Q: A tryptophan sits on the strands that this 85-residue minibinder covers on its target, the YchJ family metal-binding protein of Limnobaculum zhutongyuii.

The target sequence is: MPVIYRARLHIAHSFEHTQWLGLNIVATTEQGNESYVEFVAKYLDTQTQQQHSLHERSHFIKLHGSWYYTSGIKPQVGRNELCPCGSMKKYKKCCGK

The starting binder is: MKGLKVYYIDANGNKKVVDVTESTSDKEIKNYMREMFLDLRRYKRKYKNDPKKYERIKRFYMAIIAALIAILLERGVTDFKDVLQ

Modelled complex:
Amino acid sequence: MPVIYRARLHIAHSFEHTQWLGLNIVATTEQGNESYVEFVAKYLDTQTQQQHSLHERSHFIKLHGSWYYTSGIKPQVGRNELCPCGSMKKYKKCCGK
Amino acid sequence: MKGLKVYYIDANGNKKVVDVTESTSDKEIKNYMREMFLDLRRYKRKYKNDPKKYERIKRFYMAIIAALIAILLERGVTDFKDVLQ
């Protein structure tokens, strides 16, 4: 009974959820009416058990005193540079695998 | 960045707004983040057969959440465990 219950719970969990592992703010900049927020979000895909990262430099514009999201790009990171996720590992051995 | 105003459509089709000013409390900012994380799970279920569409929504939601974290960091808030759980 316990083994069947545990296996069934694991399968149900794997179908439904991204498990967020962390989110690091790499940098923010503001230049007049433009602003950028660079972040790395790490998560586990519970269906495949693979770890992933989402690395984006998001662009915002200021209109009438408020900031609005416009777009985002994936920053270039040198393979031997420190990983932007904050792990202190080289990129090629962390989020760049 | 000290404020943020973003309109979005949640997974149920409802129009939502994230409206943060300097007077918006840290608790309310964290509530926006929690609500968006929960709704992103709903979108993942809704678009389980269209992962390209889900990925676009995920990028947008995570960008807004990251901006909210950046606002909180500027205010001196450094603990976010109560949001990411």

How do they meet?

A: That tryptophan, target Trp20, touches Phe37 from the binder's first helix and Lys58 and Met62 from its second. The second helix also covers target Leu23, Ile25, Phe39 and Tyr69, while the binder's first strand runs beside target Trp67. All structures and outcomes here are computed, not measured.

Q: Is Lys5Tyr/Arg59Leu in the binder harmful or helpful to the complex?

A: It is predicted to be very harmful. Binder Lys5 originally makes a backbone hydrogen bond with target Trp67, and binder Arg59 touches target Leu54 and forms a salt bridge with Glu56. Leucine cannot keep that charge pairing, but the variant has no reliable modelled placement, so the cause stays uncertain.

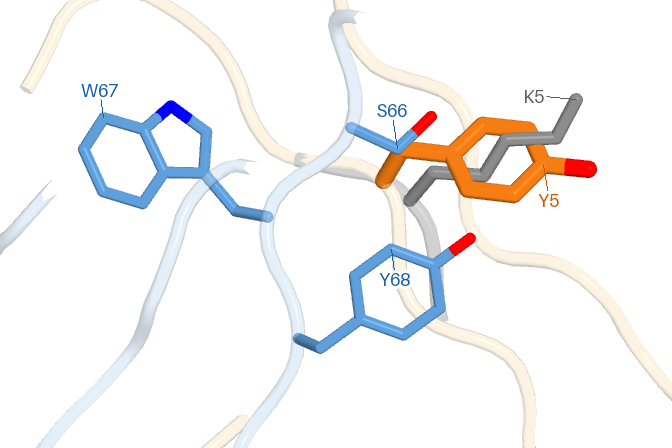
Lys5Tyr beside target Ser66, Trp67 and Tyr68, with the old side chain gray, the new one orange and target residues blue. Each close-up shows one of several predicted models, with close polar atoms joined by dashes; the description keeps to bonds found in a majority of the models.

Q: Can I order Ala66Lys/Ile69Val without worrying about losing binding?

A: No, predicted binding drops sharply. On the second helix, Ala66 rests against target Phe39, and Ile69 against target Leu23 and Ile25. No dependable arrangement emerges after the changes. Plausibly, a long, charged lysine cannot fit the nonpolar space that alanine occupies.

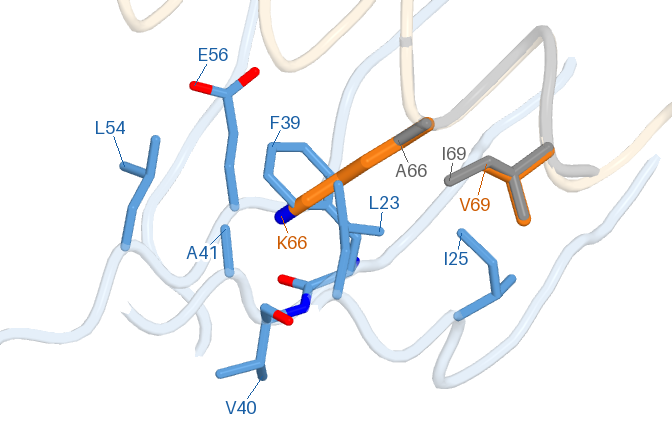
Ala66Lys/Ile69Val overlaid on the earlier design's pose, near target Leu23, Ile25 and Phe39.

Q: How does Gly3Asn/Asp39Ile alter the way the binder recognises the target?

A: Predicted recognition improves, and both changes carry forward. Gly3, in the binder's opening loop, only grazes target Trp67, whereas asparagine hydrogen-bonds to the backbone of target Gly65 and Trp67. Binder position 39 has no consistent contact either way. The new bonds may explain the gain, which comes despite binder Arg59 losing its salt bridge.

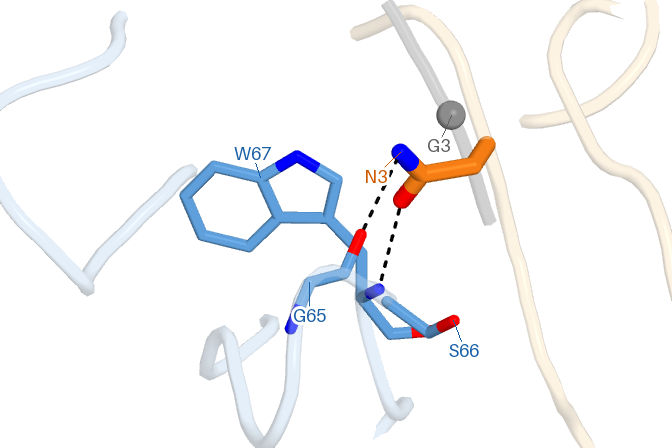
Gly3Asn beside target Gly65, Ser66 and Trp67.

Q: Does adding Lys5Ile/Ala63Leu help or harm the complex?

A: It does great harm in the prediction. Binder Lys5 had bonded to target Trp67 and leaned on Tyr68, while binder Ala63 sat against target Phe39 and Tyr69. The variant cannot be placed with confidence. Leucine may be too bulky beside those rings, though losing the lysine could also matter.

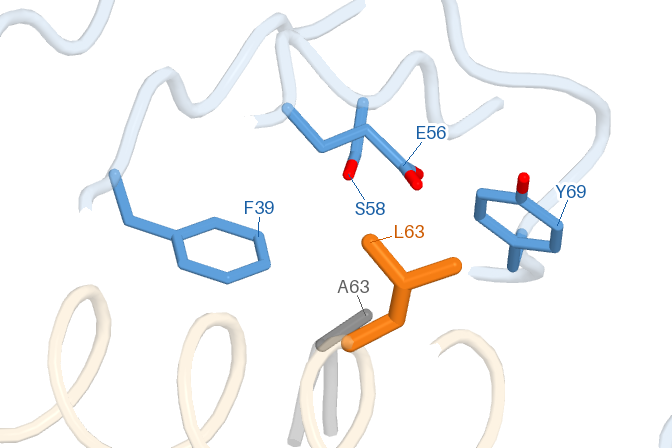
Ala63Leu among target Phe39, Glu56, Ser58 and Tyr69.

Q: Could I order Ile69Val/Lys81Asp and expect to keep binding?

A: Yes, binding is predicted to improve, making this the best design so far. Binder residue 69 keeps target Ile25 and trades Leu23 for Leu9. Binder loop residue 81, previously without a lasting contact, now brushes target His10. Either change could be responsible, but valine's acceptability here points to Ala66Lys as the earlier problem.

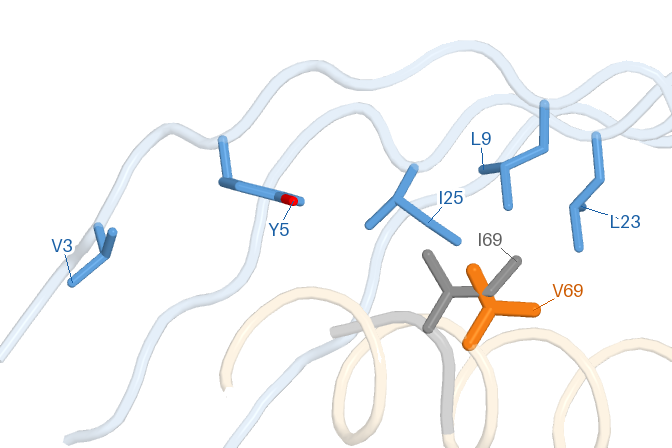
Ile69Val near target Leu9, Leu23 and Ile25.

Q: What does Lys15Ile/Phe37Tyr do to recognition?

A: Modelled recognition worsens, so neither change stays. Binder position 15, on the second strand, makes no regular contact before or after. Tyrosine at binder position 37 meets target Ile11 and Trp20 just as phenylalanine does, so the contacts do not explain the decline.

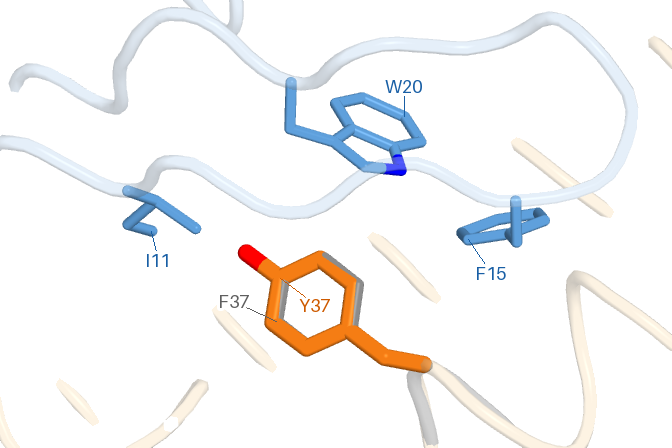
Phe37Tyr beside target Ile11, Phe15 and Trp20.

Q: Is Phe37Ile/Arg45Lys helpful or harmful?

A: Very harmful, by prediction. Binder residue 37 loses target Ile11 and Trp20 and only skims Phe15. On the same helix, residue 45 still touches target Glu16 but loses their salt bridge. A shorter, branched side chain probably cannot replace the ring, and keeping a positive charge does not guarantee keeping an ion pair.

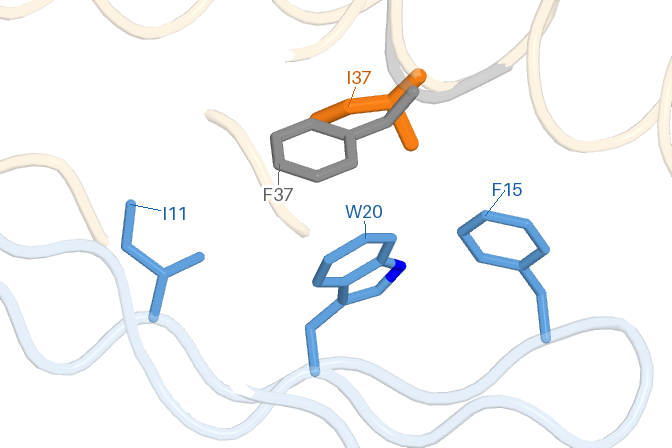
Phe37Ile beside target Ile11, Phe15 and Trp20.

Q: Can I order Phe60Asp/Val69Met without risking binding?

A: No, a large loss is predicted. Binder Phe60 lies against target Tyr69, which aspartate hardly reaches. Binder Met69 keeps target Ile25 and exchanges Leu9 for Tyr5 and Leu23. Elsewhere, binder Arg41 leaves target Phe15, and binder Ala63 leaves target Phe39. Replacing an aromatic contact with a charge seems costly, although methionine may contribute.

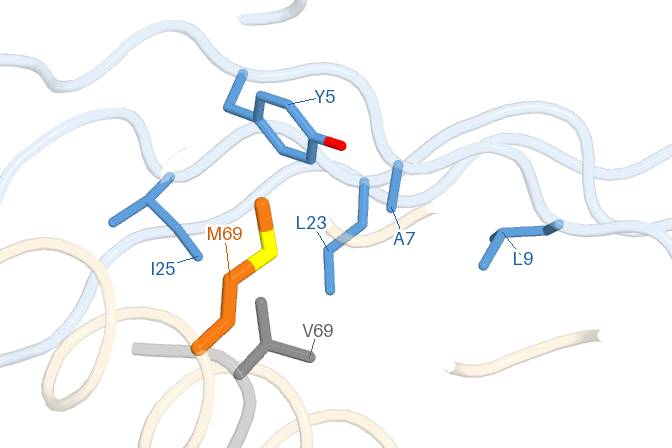
Val69Met among target Tyr5, Leu9, Leu23 and Ile25.

Q: How does Leu4Asn/Leu73Tyr affect recognition?

A: It is predicted to worsen. On the binder's first strand, residue 4 gives up target Phe60 to touch and hydrogen-bond with Trp67, while binder Asn3 loses its bonds to the target backbone. Binder residue 73 keeps target Tyr5 and Ile25 but loses Ala7. The new polar contact may not repay the lost nonpolar packing.

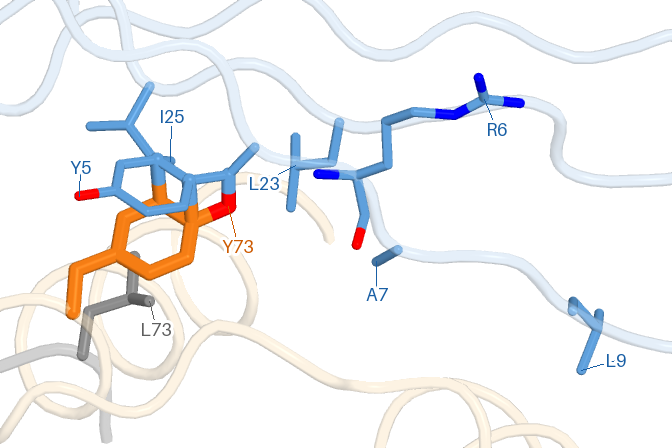
Leu73Tyr near target Tyr5, Ala7 and Ile25.

Q: Does Met62Ala/Phe80Leu harm or help the complex?

A: The predicted harm is large. Binder Met62 spans target Trp20, Phe39 and Leu54, whereas alanine reaches only Phe39. Binder Phe80, in a loop, touches target Leu9, which leucine fails to hold. Both changes remove hydrophobic contact, and alanine probably leaves a hollow within the interface.

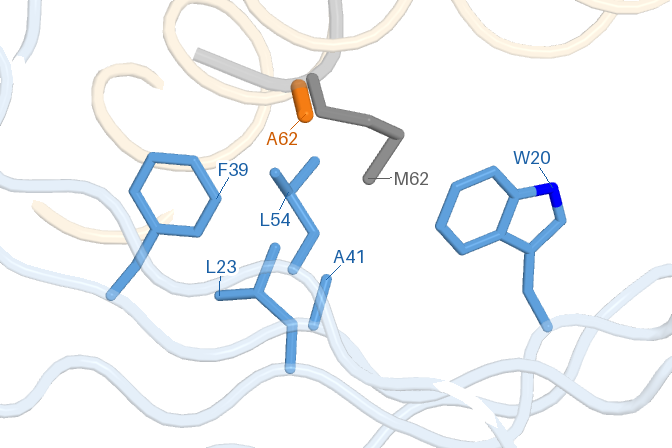
Met62Ala among target Trp20, Phe39 and Leu54.

Q: Is Asn3Gly/Val69Ile safe to order if I want to keep binding?

A: No, binding is expected to drop when these starting residues return. Glycine has no side chain to bond with target Gly65 and Trp67, and isoleucine keeps target Ile25 but loses Leu9. This suggests that at least one of the earlier changes at binder positions 3 and 69 is useful.

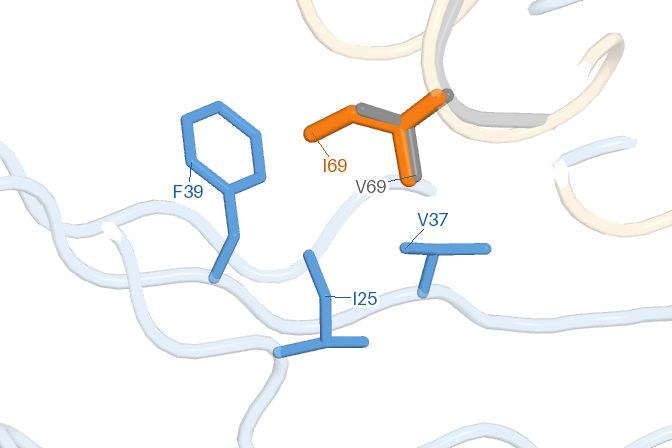
Val69Ile near target Ile25, Val37 and Phe39, with the old binder overlaid on the new pose.

Q: How does Asn3Ser/Arg41Lys alter recognition?

A: Predicted recognition is about unchanged, and the changes are not kept. Serine loses asparagine's bonds to the target backbone and just brushes Trp67, while lysine preserves arginine's contact with target Phe15. Other packing rearranges, with binder Met1 gaining target Val37 and binder Phe37 gaining target His13, which may offset the losses.

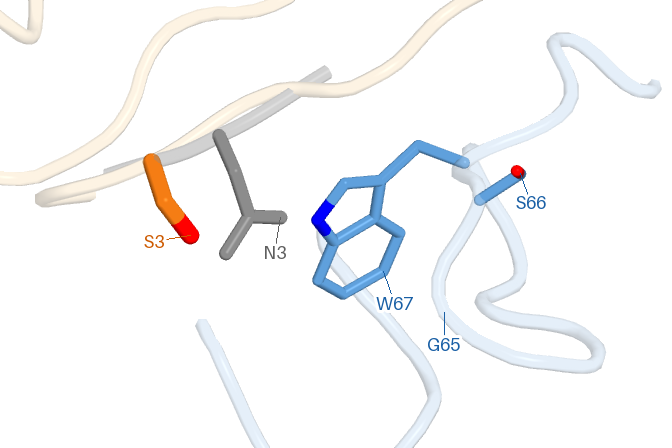
Asn3Ser beside target Gly65, Ser66 and Trp67.

Q: Is Lys58Glu/Ala67Thr good or bad for the complex?

A: Very bad, according to the prediction. Binder Lys58 lies along target Trp20 and Tyr43, hydrogen-bonding to the latter. Glutamate instead forms a salt bridge with target Lys74, and the binder sits differently. Binder Ala67 fits against target Phe60, which threonine scarcely touches. Either charge reversal or added bulk could displace the helix.

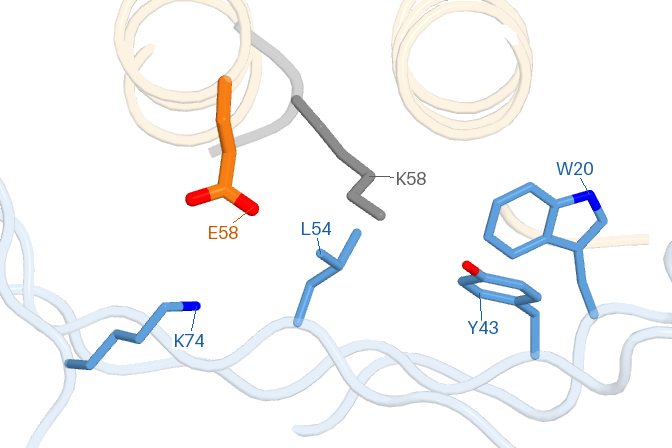
Lys58Glu with target Trp20, Tyr43, Leu54 and Lys74.

Q: Can I order Lys5Glu/Asp81Tyr without fear of weaker binding?

A: No, computed binding falls steeply. Binder residue 5 retains its backbone bond to target Trp67 but loses Tyr68, and binder residue 81 loses its faint touch on target His10. The binder shifts, and its Lys58 stops packing against target Tyr43. Every replacement of binder Lys5 so far fares badly, though always alongside another change.

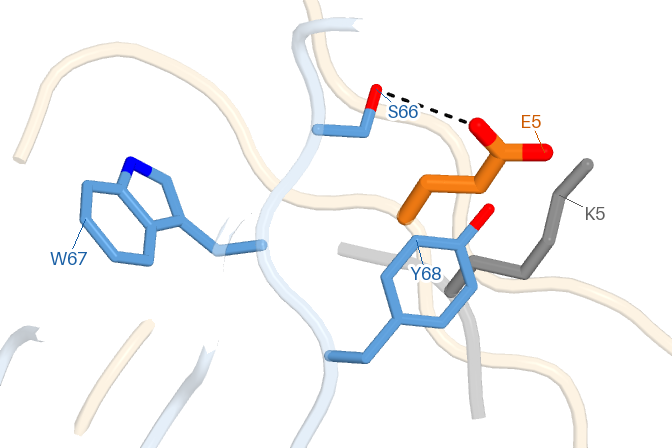
Lys5Glu beside target Ser66, Trp67 and Tyr68.

Q: What happens to recognition with Phe37Leu/Ala70Ile?

A: It worsens in the prediction. Binder Leu37 keeps target Trp20 but loses Ile11. Binder Ala70 only grazes target Thr28, whereas isoleucine presses against Ile25, Thr28 and Val37. Meanwhile, binder Val69 and Leu73 both lose target Ile25, so the larger residue may gain contacts at its neighbours' expense.

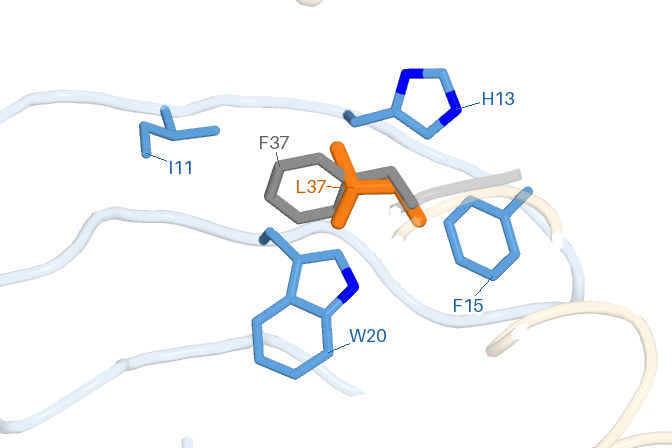
Phe37Leu near target Ile11, His13, Phe15 and Trp20.

Q: Is Val69Gln/Glu74Lys harmful or helpful to the complex?

A: It is predicted to be helpful, and both changes stay. Where valine touches target Leu9 and Ile25, glutamine lies against Leu23 and Ile25 and hydrogen-bonds to the Leu23 backbone. Binder Met62 also gains target Leu23, although binder Asn3 loses its backbone partners. Binder position 74 has no persistent contact either way. Glutamine's combination of packing and a polar tip is therefore the likelier explanation, though it is not isolated.

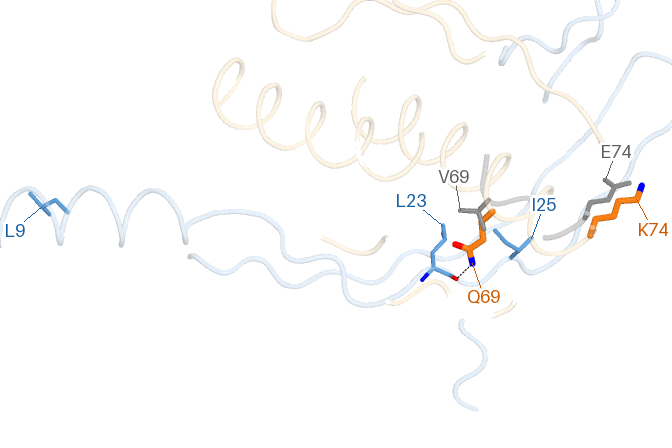
Val69Gln/Glu74Lys with target Leu9, Leu23 and Ile25.

Q: Which design is best overall?

A: That last variant, which carries Gly3Asn/Asp39Ile/Ile69Gln/Glu74Lys/Lys81Asp relative to the start. It is predicted to be far better than the starting binder, with a confidently modelled interface.

Its sequence is: MKNLKVYYIDANGNKKVVDVTESTSDKEIKNYMREMFLILRRYKRKYKNDPKKYERIKRFYMAIIAALQAILLKRGVTDFDDVLQ

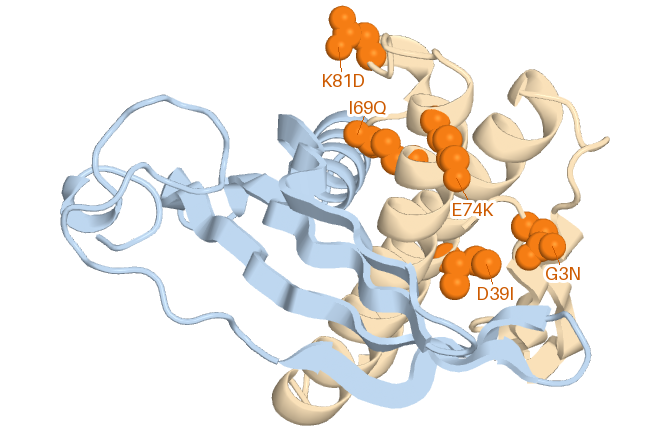
The final complex, with the target pale blue, the binder pale orange and side chains that differ from the start as orange spheres.

Q: What does this target want from a binder?

A: The predictions favor a helix fitted closely to its hydrophobic strands, though paired changes make each preference an inference. On that binder helix, they favor a long nonpolar Met62 reaching target Trp20, Phe39 and Leu54, an aromatic Phe60 against target Tyr69, and Lys58 bonded to target Tyr43. Small alanines suit binder positions 63, 66, 67 and 70. Binder Gln69 supplies an amide for the target's Leu23 backbone, and binder Leu73 covers target Ile25.

Around that helix, they favor binder Phe37 against target Trp20, and binder Leu4 and Lys5 beside the target strand bearing Trp67. A small polar residue appears to suit binder position 3. They argue against adding bulk or charge at those alanines, shrinking the binder's hydrophobic anchors, replacing its Phe37 even with similar residues, or reversing the charge of its Lys5 or Lys58.